Engineer: The target is a WYL domain-containing protein from Bacteroidales.

Target sequence: MTTLEKYIWVVNALYRAGSHGLSLKELSDKWERDESISYGEPLPRQTFNRWKDNILMSLGVNIYCRLKGGYRYYISNPECLANGELLRWLLDTYSTANTLSQNTLLKDRILVEEIPSSRHFLTDIVDAMKGNNVIMATYRNFHYKNSYTFPIAPYCLKMFQKRWYVLALSINEDRLRIYGLDRFENIEITKDHFKFP

Starting minibinder: SMTIEEIVEALWELFMKIVDSESDDSGDGDNVFTTKEILRLWSFLTDLEDGNFDEEAMEEFMELLAKSGNPNVIELFDLLVELVQ

Predicted starting complex, target first:
């Protein structure tokens, strides 16, 4: 599981809890029961504290602790989920249709907002990773002078310094390279498969 | 002094230079690392970021990263070891 999937899980759990929020114990219990992502492991306080800070820096989601009432954590700026790349991520990759249909505020906000094309590539890359599909990527270099189309096998995604990156095997070079998602001009998921090592 | 988070970020920056797609044949861009070694570095940095620290894995990570020839590796490693103790 990627670091992003872990962050999305936490944000979704807290979003569904609303202003009431969750204690760390409640959150950790939910985490452990979701064996598909946790593998039955607990979510320790030190790890949660680091994720909280990284979620703010990477996704713009602010998780506060309400001291009165049992140290419950909640999202203090839920509007960011209606207007940002995180919401598109929740819709296309890890949020269920039930999450969208059960949240009228997000549904109304999504229908009004236009989705940037860079978010489209994130969804496509995650889909290709799930299916182990080779993608044909058209990628521009730093100076905008050249665009090349070449096959890559997407291995891992990481948000770093507020930008999305994919670690992928450059098939023609037979080397792992990092690609910034904001530099893609087009992505075509092929029916060819790769074996993730 | 640097926090663990700042050291982890600096280590990620070094990793990003190793796998930079725009580095066609720089001194750092020659074929020093195999695919398996790159995935090993990625896995270790991910574990370190999650707070999963193993002293034996740490020594292995330092040895792999030192192959880059970047002089800052030793300094970052010393800082990380100090913080873990």
């Amino acid at each position: 599981m990627t670091t992003l999937e872990k962050y999305i899980w936490v944000v979704n759990a807290l979003y569904r809890a609303g202003s009431h929020g969750l204690s760390l114990k409640e959150l950790s219990d939910k985490w452990e029961r979701d064996e598909s992502i946790s593998y039955g492991e607990p979510l320790p306080r030190q790890t949660f504290n680091r994720w909280k800070d990284n979620i703010l820096m990477s996704l713009g989601v602010n998780i506060y602790c309400r001291l009165k009432g049992g140290y419950r954590y909640y999202i203090s700026n839920p509007e960011c989920l209606a207007n940002g790349e995180l919401l598109r991520w929740l819709l296309d990759t890890y949020s269920t249709a039930n999450t969208l249909s059960q949240n009228t505020l997000l549904k109304d906000r999504i229908l009004v907002e236009e989705i940037p094309s860079s978010r489209h590539f994130l969804t496509d890359i995650v889909d290709a990773m799930k299916g182990n599909n080779v993608i044909m990527a058209t990628y521009r270099n730093f100076h905008y002078k050249n665009s090349y189309t070449f096959p890559i096998a997407p291995y891992c995604l990481k948000m770093f310094q507020k930008r999305w990156y994919v670690l992928a095997l450059s098939i023609n070079e037979d080397r792992l390279r990092i690609y910034g998602l904001d530099r893609f001009e087009n992505i075509e998921i092929t029916k060819d498969h790769f074996k993730f090592p | 002094s640097m926090t663990i988070e700042e050291i982890v970020e600096a280590l990620w920056e070094l990793f990003m230079k190793i796998v930079d797609s725009e580095s066609d044949d720089s001194g750092d861009g020659d074929n020093v690392f195999t695919t398996k070694e790159i995935l090993r570095l990625w896995s270790f940095l991910t574990d370190l970021e999650d707070g999963n620290f193993d002293e034996e894995a740490m020594e292995e990570f330092m040895e792999l990263l030192a192959k880059s020839g970047n002089p800052n590796v030793i300094e970052l490693f010393d800082l990380l070891v100090e913080l873990v103790q």

Analyst: All the structures and outcomes here are computed predictions, with nothing measured.

Engineer: What does W42D do, in the binder's second helix?

Analyst: Computed binding drops sharply. W42 lies against the target's C156, L157, K158 and L167, and with aspartate the binder has no reliable predicted placement. A small, charged group probably cannot replace a large ring on that surface.

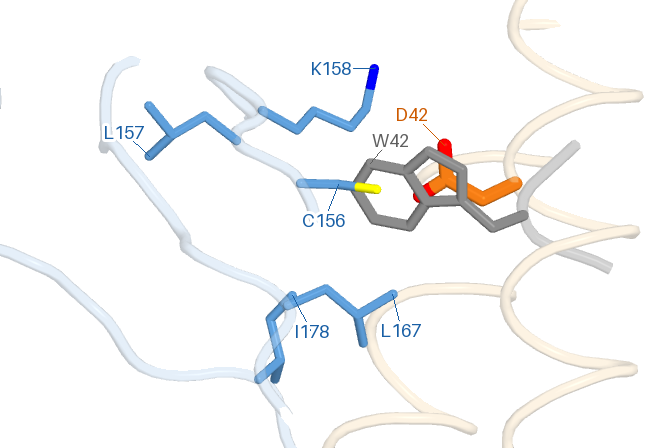
W42D is overlaid on the earlier pose near target C156, K158 and L167, with the old side chain gray, the new one orange and target residues blue. Only one of the repeated predictions is pictured each time, with dashes for its possible hydrogen bonds; the text goes by what most predictions agree on, which may be fewer bonds.

Engineer: And E22D, in the loop after the first helix?

Analyst: Computed binding holds level, so E22 stays. The shorter acid trades contact with the target's N141 for H143 but keeps the salt bridge to R183, which may matter more than length.

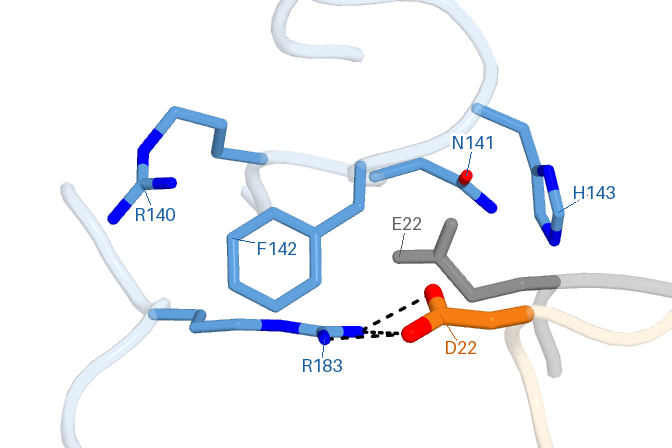
E22D is shown with target N141, F142, H143 and R183.

Engineer: How about T35N, in the second helix?

Analyst: Computed binding goes up, and this mutant becomes the working design. Threonine only rests against the target's L176. Asparagine also touches R175 and hydrogen-bonds to the backbone of D174 and L176, which likely anchors the helix. Elsewhere, binder F15 shifts from target L167 to I178.

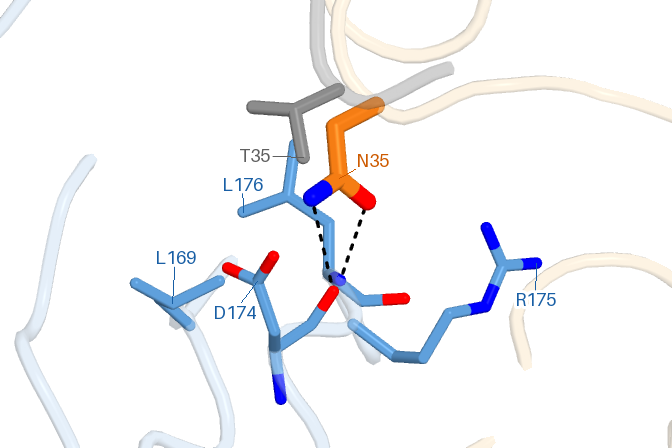
T35N is shown with target D174, R175 and L176.

Engineer: Farther along that helix, what comes of T46E?

Analyst: There is no real change in computed binding, and T46 stays. Neither side chain makes lasting contact with the target here.

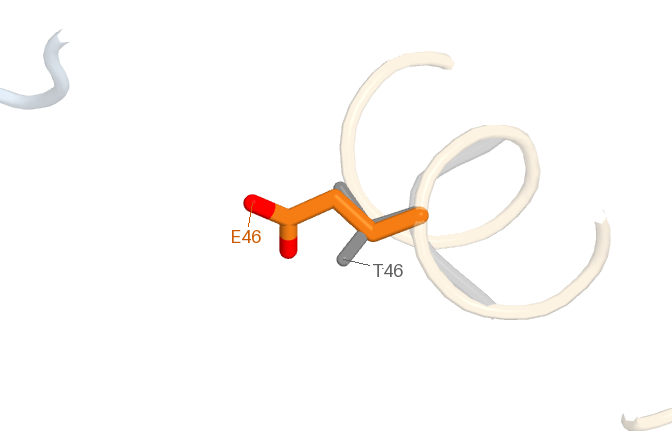
T46E is shown with the old binder overlaid on the new pose and no target residue near enough to draw.

Engineer: What happens with N35V?

Analyst: Computed binding goes down, so we keep asparagine. Valine still touches the target's L176, but its side chain cannot hydrogen-bond to the backbone there. That supports the idea that the amide matters.

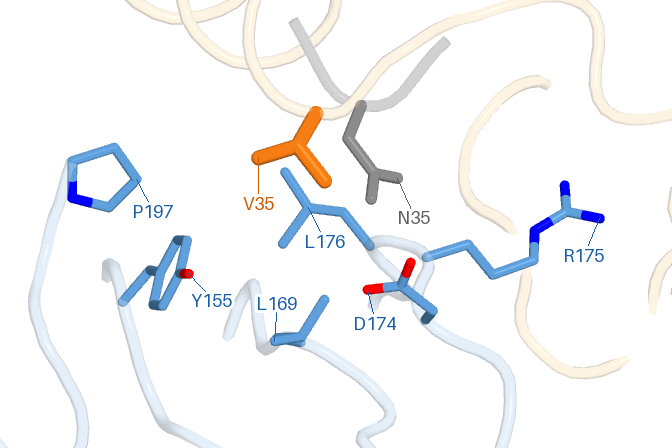
N35V is shown with target D174, R175 and L176.

Engineer: Suppose the loop takes S21Q and E22R together?

Analyst: The pair lowers computed binding and is dropped. Glutamine still lies against the target's R177 and Y179 but loses serine's hydrogen bonds to the I178 backbone. Arginine replaces the salt bridge to target R183 with a nearby like charge. Either change could be responsible.

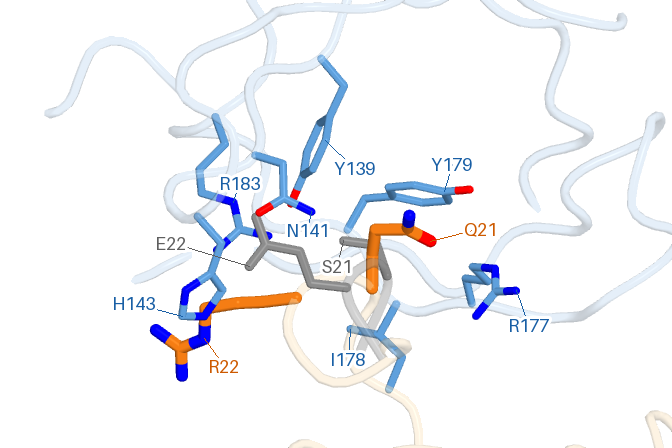
S21Q and E22R are shown with target R177, I178, Y179 and R183.

Engineer: And E22A with T34V, both in that loop?

Analyst: Computed binding falls, leaving the working design as it is. Alanine gives up the salt bridge to target R183 and only grazes R175 and R177. Binder position 34 just brushes R175 with either side chain. The lost charge is a plausible cause, though this mutant doesn't isolate it.

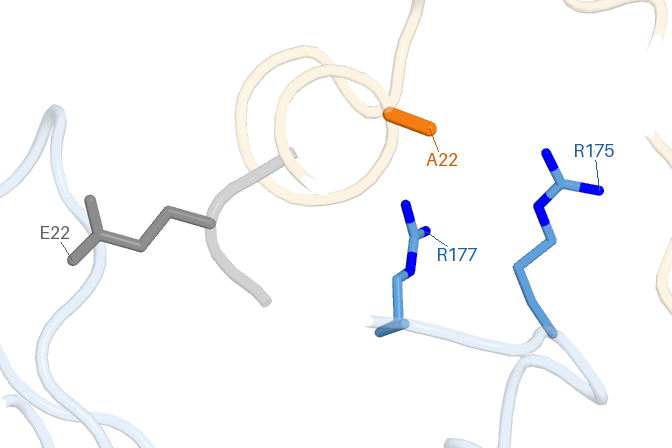
E22A is shown near target R175 and R177, with the old binder overlaid on the new pose.

Engineer: What about V19H, at the end of the first helix?

Analyst: Computed binding barely moves, and V19 remains. Histidine loses contact with the target's R177 but still touches I178 and keeps the backbone-to-backbone hydrogen bond with it. Using the main chain may be why this position tolerates the swap.

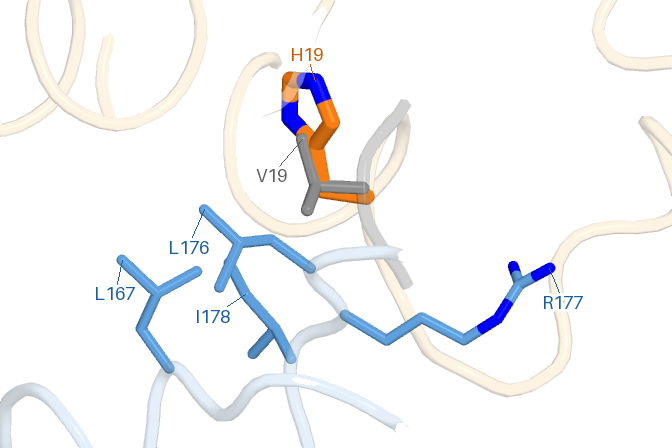
V19H is shown with target R177 and I178.

Engineer: Back in the loop, how do S21A and D24K fare together?

Analyst: They raise computed binding, and both enter the working design. Alanine loses serine's side-chain hydrogen bond but keeps the backbone pairing with target I178. D24 has no lasting contact, whereas lysine forms a salt bridge with target E173 and lies against R177, despite their like charges. Binder D25 also picks up target N141, H143 and Y144. The loop seems better seated, but neither change can take the credit alone.

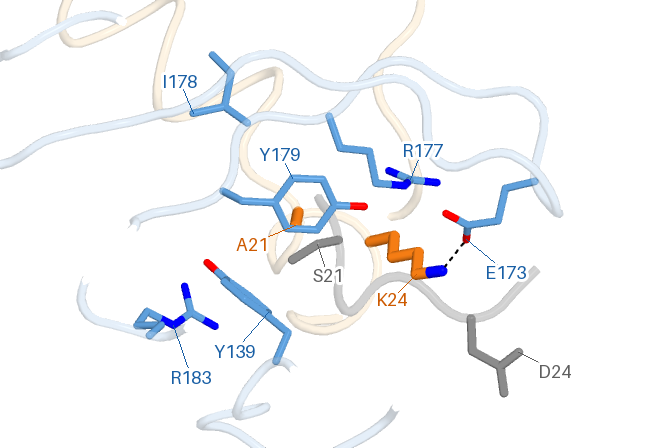
S21A and D24K are shown with target E173, R177, I178 and Y179.

Engineer: What does A21I do from there?

Analyst: It leaves computed binding about the same, so alanine stays. Isoleucine keeps the backbone pairing and reaches the target's Y139, but binder E22 loses target F142, and binder D25 no longer rests on H143. The gain and losses may cancel.

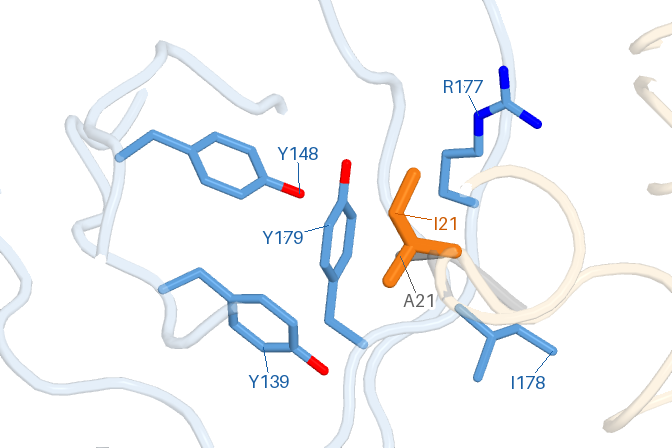
A21I is shown with target Y139, R177, I178 and Y179.

Engineer: What about T46E combined with L64I, in the third helix?

Analyst: Up goes computed binding, and both are carried forward. The contacts don't explain it. T46 now touches the target's L111, which glutamate gives up, and neither leucine nor isoleucine at 64 steadily meets the target. T46E alone made little difference, but that was in an earlier design, so L64I isn't established as the cause.

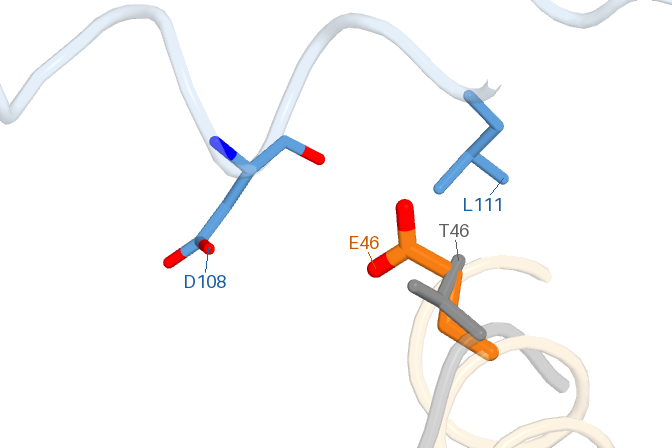
T46E is shown with target D108 and L111.

Engineer: And N35P?

Analyst: Computed binding goes down steeply, and N35 stays. Proline touches the target's L176 but cannot make asparagine's hydrogen bonds. The binder shifts, breaking the salt bridges from its D20 to target R183 and from its K24 to target E173. Proline's rigid backbone may add to the cost of losing the amide.

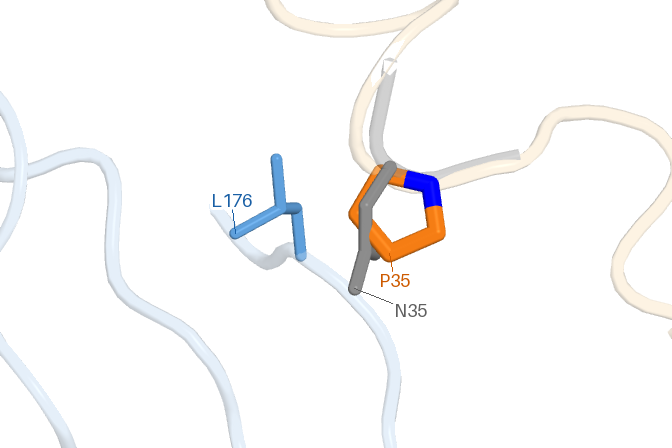
N35P is shown near target L176, with the old binder overlaid on the new pose.

Engineer: One helical turn along, what does L39F do?

Analyst: This mutant's computed binding is lower, so leucine is kept. L39 fits against the target's Y155, L176 and P197. Phenylalanine trades L176 for F196, and binder D25 loses its hold on target N141 and H143. The ring may be too bulky to sit as leucine does.

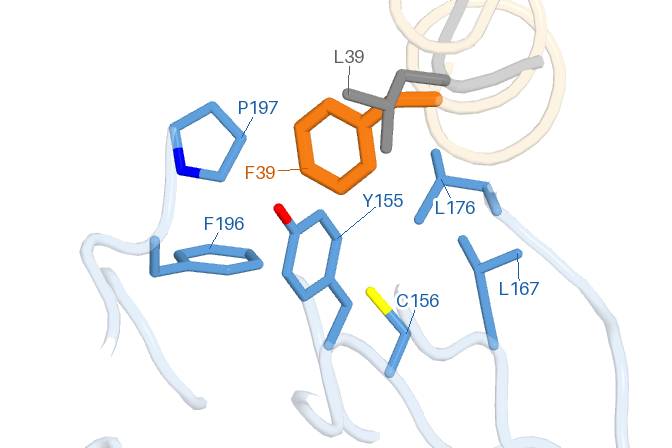
L39F is shown with target Y155, L176, F196 and P197.

Engineer: How does F33W turn out, in the loop?

Analyst: Computed binding is essentially unchanged, and F33 stays. Both residues hydrogen-bond to the target's R175 through their backbone, so a bigger ring apparently adds little.

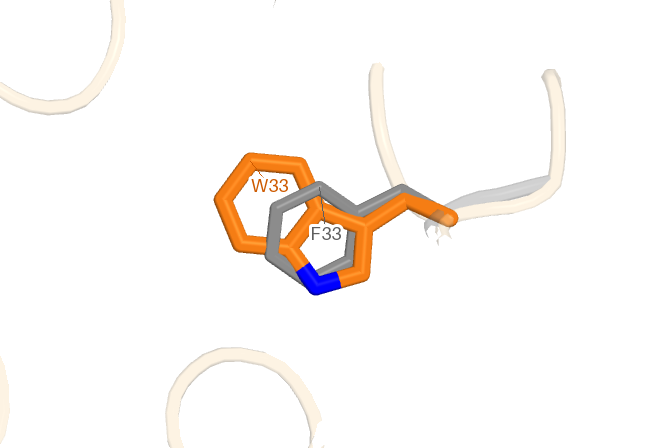
F33W is shown with no target residue near enough to draw.

Engineer: And the loop changes D20V and D30A together?

Analyst: Computed binding declines, and neither is kept. D20 forms a salt bridge with the target's R183, and D30 does so with R175 and R177. Valine instead contacts target Y165 and I178, while alanine offers R175 only a backbone hydrogen bond. Binder V19 also loses its backbone pairing with I178. The new contacts seem not to repay these losses, though the changes can't be separated.

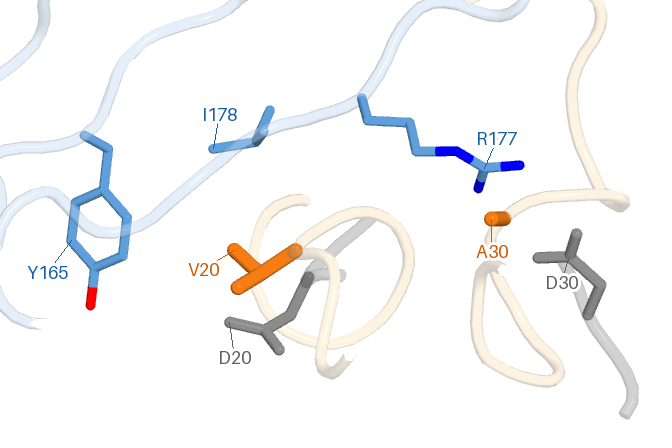
D20V and D30A are shown near target Y165, R177 and I178, with the old binder overlaid on the new pose.

Engineer: Which design comes out best?

Analyst: The one carrying S21A, D24K, T35N, T46E and L64I. Its computed binding is far above the starting design's, and its interface is predicted with confidence.

Final sequence: SMTIEEIVEALWELFMKIVDAESKDSGDGDNVFTNKEILRLWSFLEDLEDGNFDEEAMEEFMEILAKSGNPNVIELFDLLVELVQ

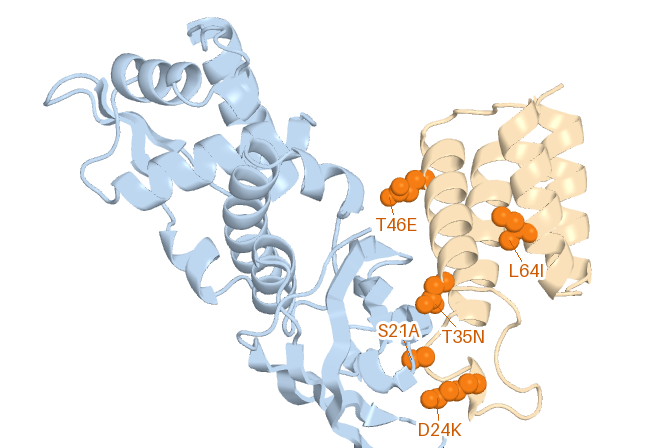
The final complex has the target in pale blue, the binder in pale orange and the changed side chains as orange spheres.

Engineer: So what does this target want from a binder?

Analyst: The predictions favor nonpolar cover for its strands: a large ring at binder position 42 over target K158 and L167, and leucine at 39 against Y155 and L176. Binder W12, F15 and M16 extend that cover across target F160 and I178, though no mutant tests them.

They also favor asparagine at binder 35 to bond with the target's D174 and L176 backbone, and main-chain pairing from binder 19 and 21 to target I178, with some latitude in side chain. Loop charges appear best when complementary: acids at binder 20, 22 and 30 for target R183, R175 and R177, and lysine at 24 for E173, although that evidence comes mostly from paired changes.

They argue against aspartate at binder 42, valine or proline at 35, phenylalanine at 39 and, less certainly, removing or reversing the loop's negative charges that face the target's arginines.